# Side-chain preferences of a minibinder against an ABM domain protein from Sphingomonas

The surface covered by the binder lay where helices of the target, an ABM domain-containing protein from Sphingomonas, met its β-strands. It combined aliphatic and aromatic side chains with a polar border and a loop offering exposed backbone groups.

Target sequence: MTDTPTILIYAKYHIQPGDVEAFRDVALRMAHAARLRDGCVFLDVTEEVGAAGTFRLIEAWRDQAALSAHLSTPDFQSVFEEAGKLGIIDRQADAYSISGRATLDMPS

Starting minibinder of 83 residues: SKKMSRKEIEEKYDKIQKGKWKKYQKIIAKAQKDLAEAKIEAGGGDQEYVERVTVRGSAAMIAMLFDIFDVLQEYRKELLAAN

A model of the two together, with the target as the first chain:
């Protein structure tokens, strides 16, 4: 990874069972679109082990300009609206400023 | 007792959503402006201030996205109740 992030966005969604498959599709499309944007350092979509229907989107952006450019695109907004029409039991989101990054080498 | 049709519900929420997306554009512009001003004011010397403005603007953008999300959840509830 060549970009150093300055912003992390943490979003968590608890989805009604009947909409879990639809939300998985939307989340993957949102992640794919974001990963192609200039300044997206990473975006991880995860499902919680042992808690079906709990998703997290964890995204790191180089700067606010990159984040705002992505959030301004019609394709992001269209997919976000699709997600908003699904059965959402609960949601939360936080934005964090990142002041440092160190990559930890993994032994082989 | 008086209930809206599906078409009336859709038209209602289309109008609300358009207004919310316009407000969202203003929040993005303000976040960009505030950060640019904070960087000039800091002059490279008050990095914690710049970080606070960055988080505040980013949080405002995300909060507005979830305001839009909540409108869509209300739309969904009204459609379900209309059936």
């Amino acid at each position: 990874m060549t970009d150093t992030p300055t912003i992390l966005i943490y979003a968590k969604y608890h989805i009604q069972p009947g909409d879990v498959e639809a939300f998985r599709d939307v989340a993957l499309r949102m992640a794919h679109a974001a990963r192609l944007r200039d300044g997206c350092v990473f975006l991880d979509v995860t499902e919680e082990v042992g808690a079906a229907g709990t998703f997290r989107l964890i995204e790191a952006w180089r700067d606010q300009a990159a984040l705002s450019a992505h959030l301004s695109t019609p394709d992001f907004q269209s997919v976000f609206e699709e997600a908003g029409k699904l059965g959402i039991i609960d949601r939360q989101a936080d934005a964090y400023s990142i002041s440092g990054r160190a990559t930890l080498d993994m032994p082989s | 007792s008086k209930k809206m049709s599906r078409k009336e519900i859709e038209e209602k929420y289309d109008k609300i959503q358009k207004g919310k997306w316009k407000k969202y554009q203003k929040i993005i512009a303000k976040a960009q402006k505030d950060l640019a001003e904070a960087k000039i004011e800091a002059g490279g010397g008050d990095q914690e201030y710049v970080e606070r403005v960055t988080v505040r603007g980013s949080a405002a953008m995300i909060a507005m996205l979830f305001d839009i999300f909540d409108v869509l959840q209300e739309y969904r509830k009204e459609l379900l109740a209309a059936n």

The binder's second helix supplied most of the initial interface. Its Leu65, Phe66 and Phe69 lay against a patch that included target Tyr13, Leu71, Phe76 and Phe80, while its Asp70 and Arg76 formed salt bridges with target Arg91 and Asp19, respectively. The first helix contributed Trp21, hydrogen-bonded to target Glu81.

Each candidate was made from, and compared with, the current lead, meaning the best design up to that point. All structures and outcomes were computed predictions rather than measurements.

## 1. Val55 to Leu

Mutation of binder Val55 to Leu, in the second helix, gave a predicted gain in affinity. Valine had rested against target Ser97 alone, whereas leucine extended along the same strand to Ala95 and Tyr96. The longer side chain probably covered the strand more fully, and this candidate became the current lead.

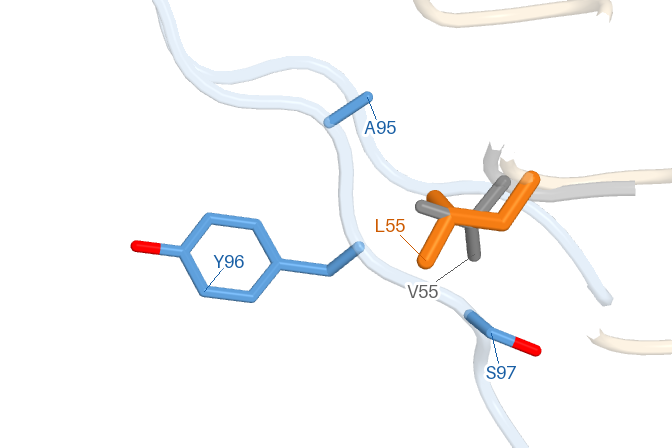
Binder Val55 to Leu, with the old side chain in gray, the new one in orange and target Ala95, Tyr96 and Ser97 in blue. Here and below, any dashes link polar atoms that lie close in one sampled model; the text follows the consensus of the predictions, so the two can differ.

## 2. Ala31 to Leu and Leu55 to Ala

Two mutations were made to the binder, Ala31 to Leu and Leu55 to Ala, and predicted binding declined. Position 31, in the first helix, only grazed target Gln64 with either residue. Ala55 withdrew from target Tyr96 and scarcely reached Ala95 and Ser97. Reduced coverage of the strand was a plausible cause, although neither mutation was examined alone. Both were discarded.

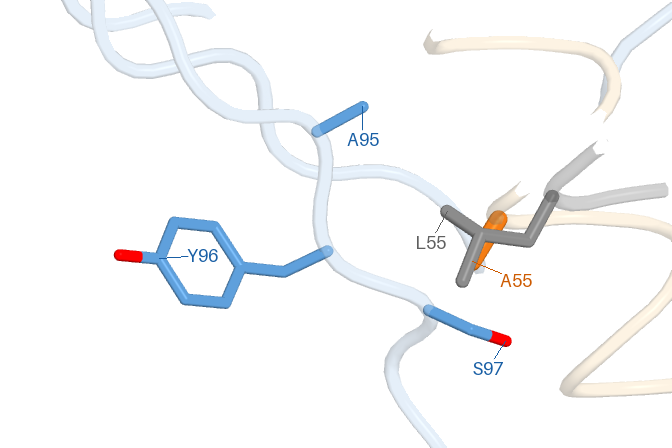
Binder Leu55 to Ala beside target Ala95, Tyr96 and Ser97.

## 3. Gln73 to Ile

Gln73 to Ile was predicted to make the binder looser than the current lead. Glutamine, late in the second helix, had hydrogen-bonded to the backbone of target Gly84 and Leu86. Isoleucine preserved the contact with target Ile88 but could not form those bonds, and its β-branched shape may have suited the loop too poorly to compensate. Gln73 was retained.

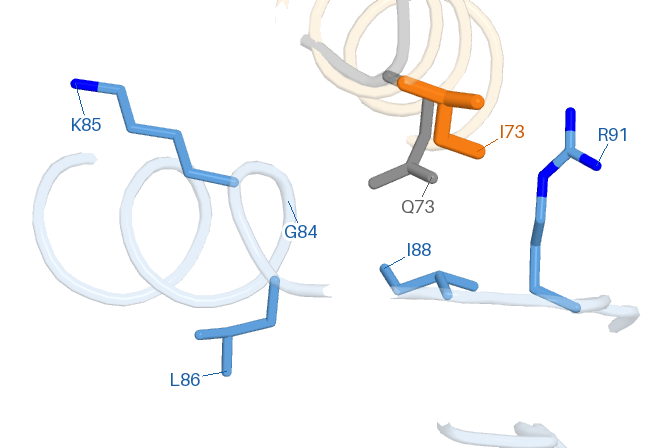
Binder Gln73 to Ile near target Gly84, Leu86 and Ile88.

## 4. Ser58 to Ile

Ser58 to Ile, in the binder's second helix, favored binding in the prediction. Serine had met only target Ile7, while isoleucine also reached Gln64 and Leu67. Binder Phe66 and Ile68 gained contacts, although Thr54, Met61 and Ile62 lost some. A larger nonpolar group apparently suited the space between target strand and helix, and the mutation was carried forward.

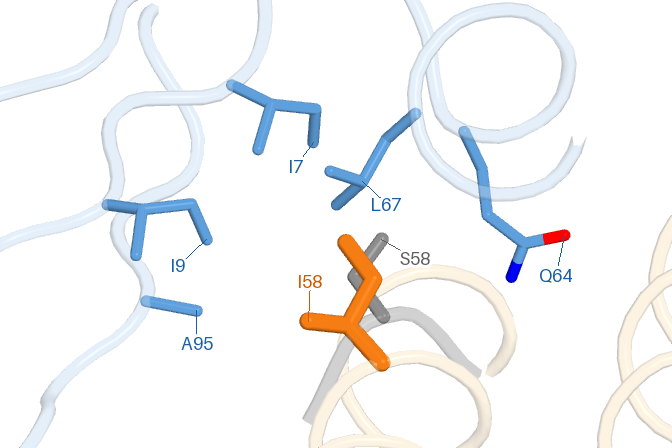
Binder Ser58 to Ile among target Ile7, Gln64 and Leu67.

## 5. Leu55 to Arg and Leu72 to Val

With Leu55 to Arg and Leu72 to Val in the binder, the complex was expected to be far less stable. Arg55 exchanged packing against target Ala95 and Ser97 for a hydrogen bond to Ser97, and the shorter Val72 no longer reached target Glu81. Hydrogen bonds from binder Tyr24 and Arg76 also disappeared. The large penalty could not be divided between the mutations, and neither was kept.

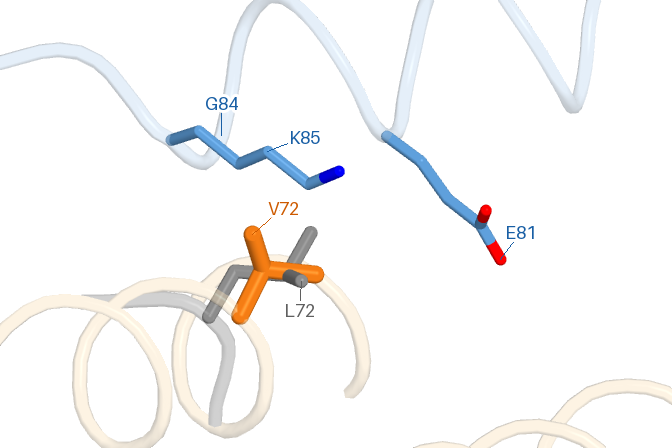
Binder Leu72 to Val beside target Glu81, Gly84 and Lys85.

## 6. Gln17 to Ile

Binder Gln17 to Ile made no real difference to predicted affinity. Both side chains sat in the first helix at the margin of the interface, only brushing target Glu81, which probably explained why polarity mattered little. The current lead was unchanged.

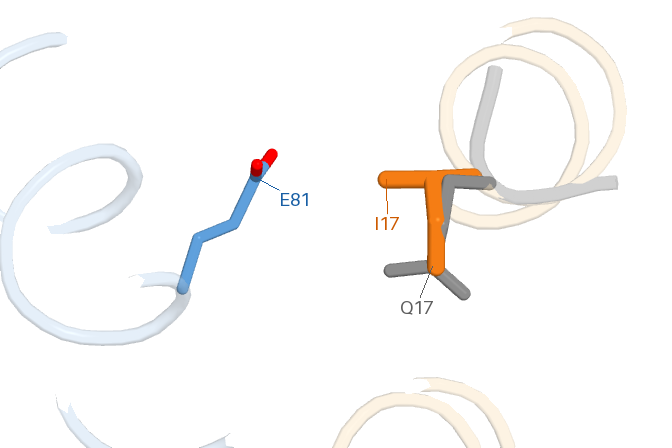
Binder Gln17 to Ile near target Glu81.

## 7. Ile62 to Thr

When binder Ile62 was mutated to Thr, computed binding stayed about the same. Isoleucine had made only glancing contact with target Leu71 and Ala93, and threonine kept that with Ala93. Nearby, binder Leu65 lost its contact with target Leu71 at no evident cost. Position 62 appeared to contribute little in this background, and isoleucine remained.

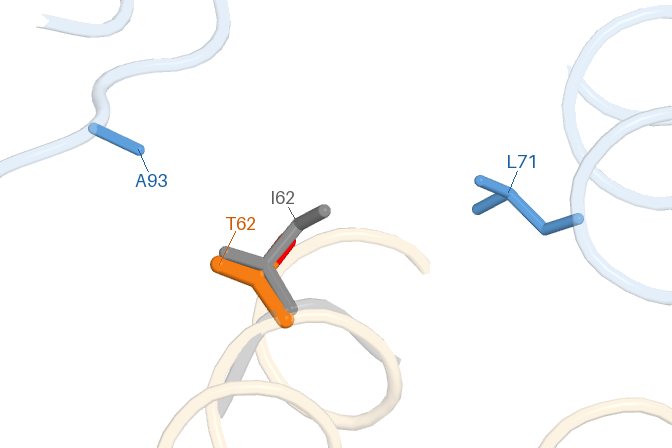
Binder Ile62 to Thr with target Leu71 and Ala93.

## 8. Gln17 to Leu

Gln17 to Leu left the binder neither tighter nor looser in the prediction. Leucine skimmed target Glu81 just as glutamine and isoleucine had, suggesting that this peripheral site was also indifferent to branching. The mutation was not adopted.

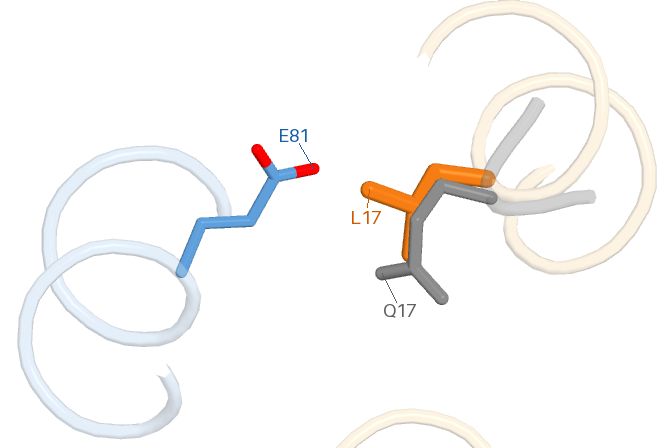
Binder Gln17 to Leu near target Glu81.

## 9. Gly57 to His and Gln73 to Asn

Gly57 to His and Gln73 to Asn, both in the binder's second helix, disfavored modelled binding. Histidine, like glycine, hardly engaged target Gln64. Asparagine retained an amide but, being one methylene shorter, lost the hydrogen bonds to the backbone of target Gly84, Leu86 and Ile88. Bonds from binder Gln32 and Thr54 to target Ser68 and Gln64 also disappeared, so either mutation could have contributed. Both were set aside.

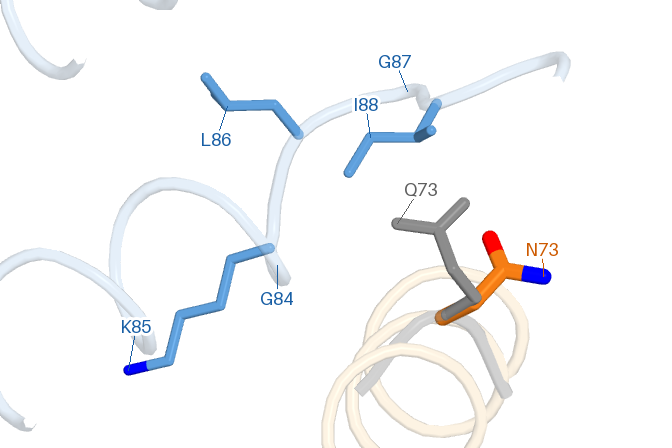
Binder Gln73 to Asn alongside target Gly84 through Ile88.

## 10. Tyr75 to Gln

With Tyr75 to Gln in the binder, the complex was expected to be about as stable as before. The tyrosine, late in the second helix, had leaned on target Lys85, whereas glutamine found no persistent partner. That contact therefore seemed dispensable, although the current lead kept Tyr75.

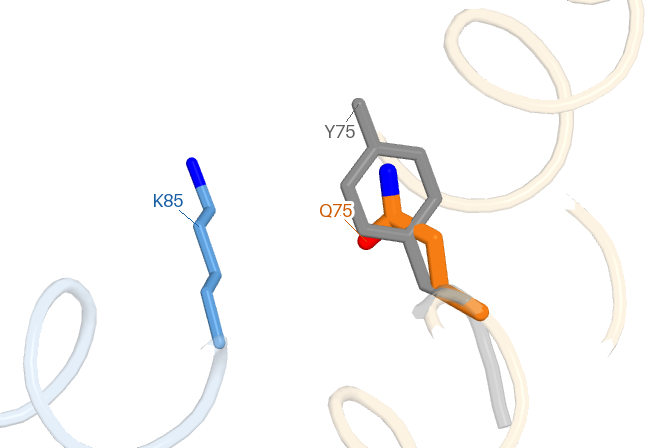
Binder Tyr75 to Gln near target Lys85.

## 11. Leu72 to Thr

Binder Leu72 to Thr gave a predicted loss in affinity. Threonine still met target Gly84 and Lys85 but, like valine, fell short of Glu81, and binder Tyr75 lost its contact with target Lys85. This single mutation suggested that the end of the target helix was better covered by a longer, nonpolar side chain. Leu72 was retained.

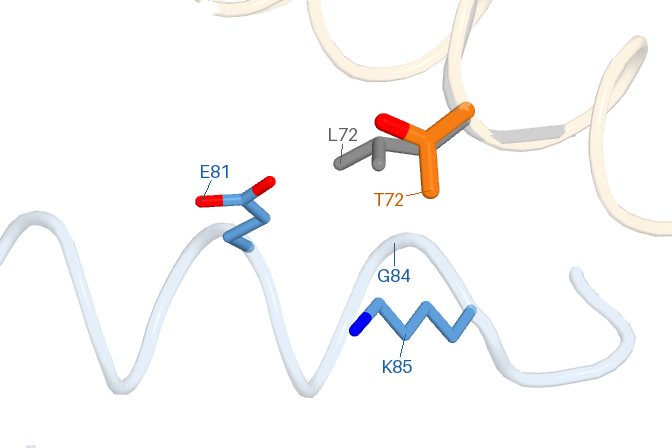
Binder Leu72 to Thr beside target Glu81, Gly84 and Lys85.

## 12. Met61 to Trp and Arg76 to Asp

The binder received Met61 to Trp and Arg76 to Asp, and the computed outcome was a decline in binding. Tryptophan added target Leu67 and Leu71 to methionine's contacts with Gln64 and Ser68. Aspartate, however, gave up arginine's salt bridge to target Asp19, its hydrogen bonds to Gln16 and the Lys85 backbone, and its packing along the loop. Those losses may have outweighed the added contact, though tryptophan's bulk could also have been unfavorable. Neither mutation was kept.

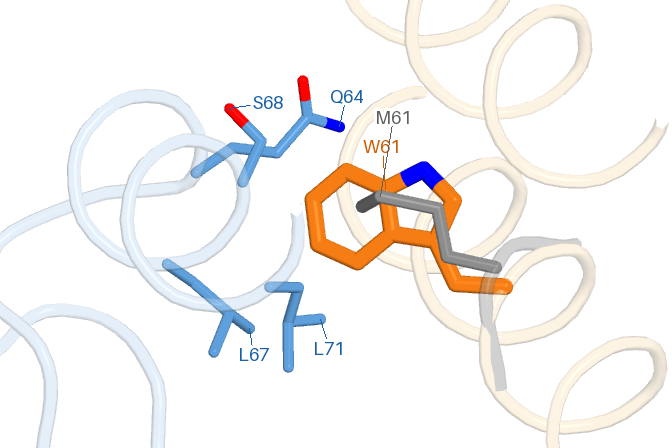
Binder Met61 to Trp against target Gln64, Leu67, Ser68 and Leu71.

## 13. Ile58 to Arg

Ile58 to Arg was predicted to yield a looser binder. Arginine formed hydrogen bonds to target Gln64 and Ser97 but lost contact with Leu67, while binder Gln32 and Thr54 lost their own hydrogen bonds. Together with the serine comparison, this suggested that nonpolar packing was worth more here than new polar bonds. Ile58 stayed.

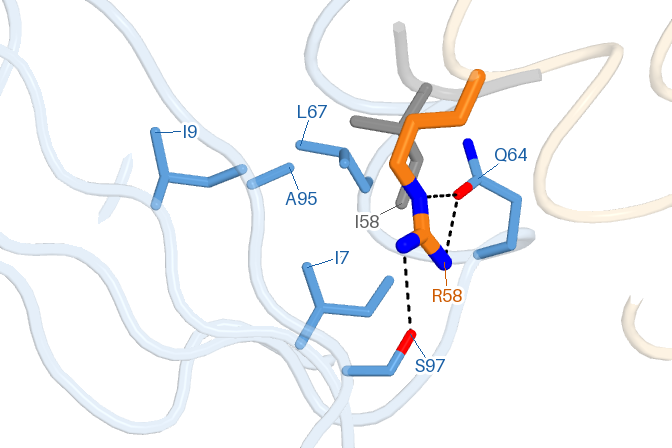
Binder Ile58 to Arg among target Ile7, Gln64, Leu67 and Ser97.

## 14. Gln17 to Ile and Phe69 to Met

Gln17 to Ile and Phe69 to Met in the binder together favored predicted binding. Ile17 remained marginal to target Glu81. Methionine kept phenylalanine's contacts with target Tyr13, Phe80 and Ile88, and traded Ala83 and Gly84 for Arg91. Because Ile17 alone had been neutral in the same background, Met69 was the likelier source of the gain, perhaps because a flexible chain fitted between the target's aromatic rings more easily. Both mutations entered the current lead.

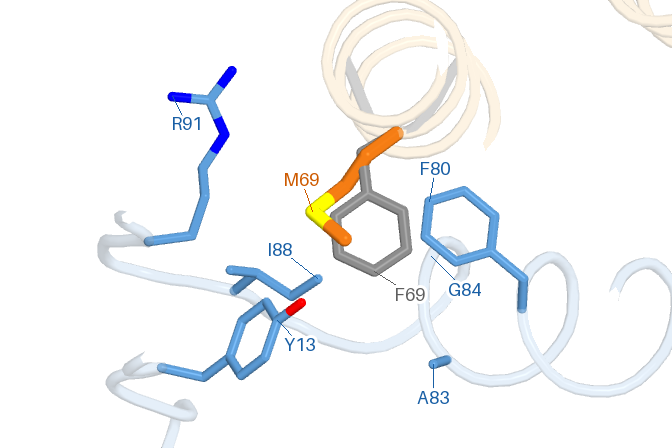
Binder Phe69 to Met among target Tyr13, Phe80, Ile88 and Arg91.

## 15. Leu72 to Gln and Gln73 to Leu

Once the binder acquired Leu72 to Gln and Gln73 to Leu, the modelled complex was less stable. Gln72 hydrogen-bonded to the backbone of target Glu81 but lost contact with Lys85, and Leu73 made no lasting contact with the target. The original order of nonpolar and polar residues apparently matched this surface better, although the separate effects were unresolved. The exchange was discarded.

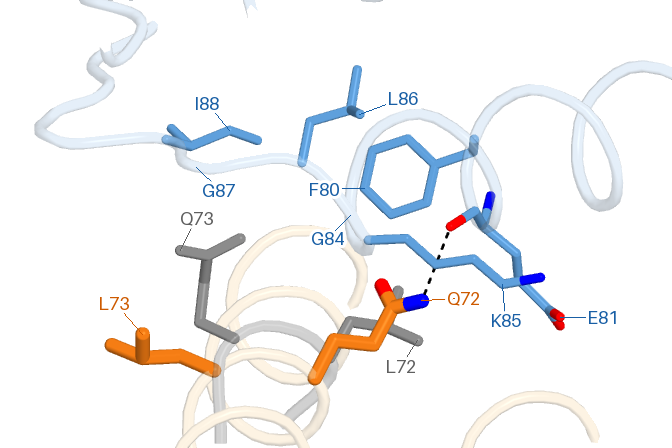
Binder Leu72 to Gln and Gln73 to Leu near target Glu81, Gly84, Lys85 and Ile88.

## 16. Tyr24 to Leu

Binder Tyr24 to Leu, in the first helix, brought a gain in predicted affinity. Leucine only grazed target Leu71, against which tyrosine had rested, so its own contacts did not explain the result. Elsewhere, binder Ile17 engaged target Glu81, Trp21 reached target Phe76 and Gln25 hydrogen-bonded to target Ser72, although some contacts with target Ser68 were lost. The smaller residue may have let the helix settle differently, and it was carried forward.

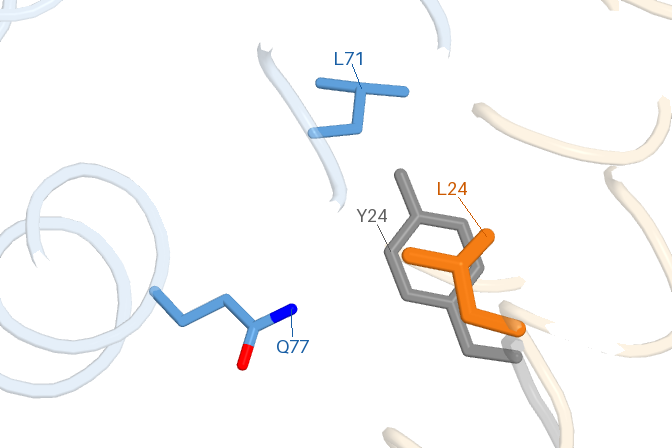
Binder Tyr24 to Leu near target Leu71 and Gln77.

## 17. Thr54 to Asn

Binder Thr54 was mutated to Asn, with essentially no change in predicted binding. This residue, early in the second helix, kept its backbone hydrogen bond to target Gln64 and added a side-chain bond to the same partner. Competition from water may have offset the benefit, and Thr54 was retained.

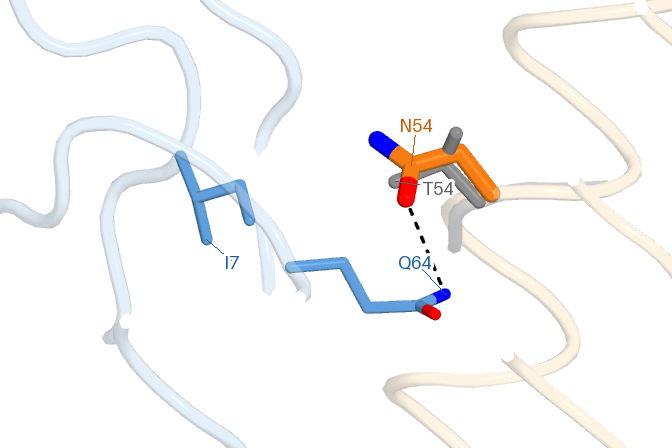
Binder Thr54 to Asn with target Ile7 and Gln64.

## 18. Gln73 to Met

Gln73 to Met was predicted to make the binder neither tighter nor looser than the current lead. Methionine lost the hydrogen bonds to the target backbone and only brushed Gly84, Ile88 and Arg91, so the contacts did not account for its tolerance. Those bonds were evidently not essential here. A long chain without early branching, shared by glutamine and methionine but not by isoleucine, asparagine or leucine, may have mattered more. Gln73 remained.

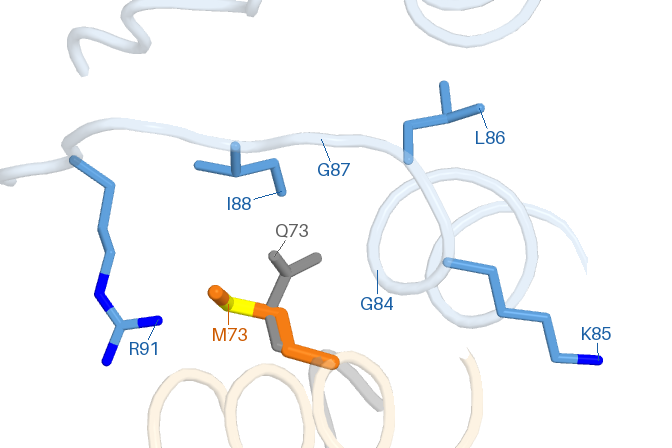
Binder Gln73 to Met near target Gly84, Leu86, Ile88 and Arg91.

## 19. Gln32 to Met

Gln32 to Met, in the binder's first helix, had a neutral influence on computed binding. Glutamine by then lay only loosely against target Gln64 and Ser68, and methionine added merely a faint contact with Ala65. Neither seemed engaged enough to matter, and the mutation was not adopted.

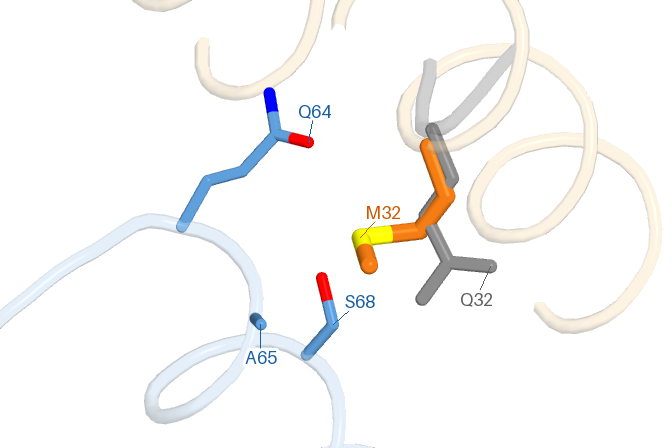
Binder Gln32 to Met near target Gln64, Ala65 and Ser68.

## The resulting design and the preferences of the target

Candidate 16 was the best design overall, and its predicted binding was far better than that of the start. It carried Gln17 to Ile, Tyr24 to Leu, Val55 to Leu, Ser58 to Ile and Phe69 to Met.

Final sequence: SKKMSRKEIEEKYDKIIKGKWKKLQKIIAKAQKDLAEAKIEAGGGDQEYVERVTLRGIAAMIAMLFDIMDVLQEYRKELLAAN

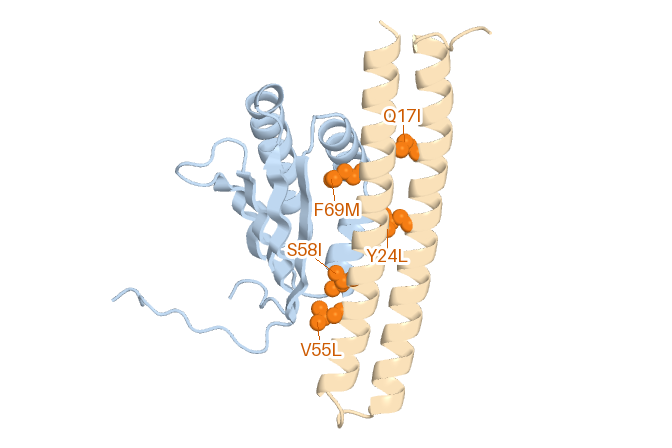
The final complex, with the target in pale blue, the binder in pale orange and side chains that differ from the start as orange spheres.

The predictions favored nonpolar side chains of suitable reach along the binder's second helix: leucine at 55 over the target strand around Ala95, isoleucine at 58 between target Ile7 and Leu67, methionine at 69 against target Tyr13 and Phe80, and leucine at 72 spanning target Glu81 to Lys85. Binder position 73 accepted glutamine or methionine, and position 24 did better with leucine than with tyrosine. Binder Trp21, Leu65 and Phe66 and the salt bridges from Asp70 and Arg76 persisted in the modelled interface, although none was varied alone.

The predictions disfavored threonine at binder position 72, arginine or serine at 58 and isoleucine at 73. Paired mutations also argued, less directly, against alanine or arginine at 55, valine or glutamine at 72, asparagine or leucine at 73 and a reversed charge at 76. Positions 17, 32, 54, 62 and 75 tolerated the substitutions examined. Overall, predicted binding to this surface benefited more from well-fitted nonpolar side chains than from polar ones offering extra hydrogen bonds.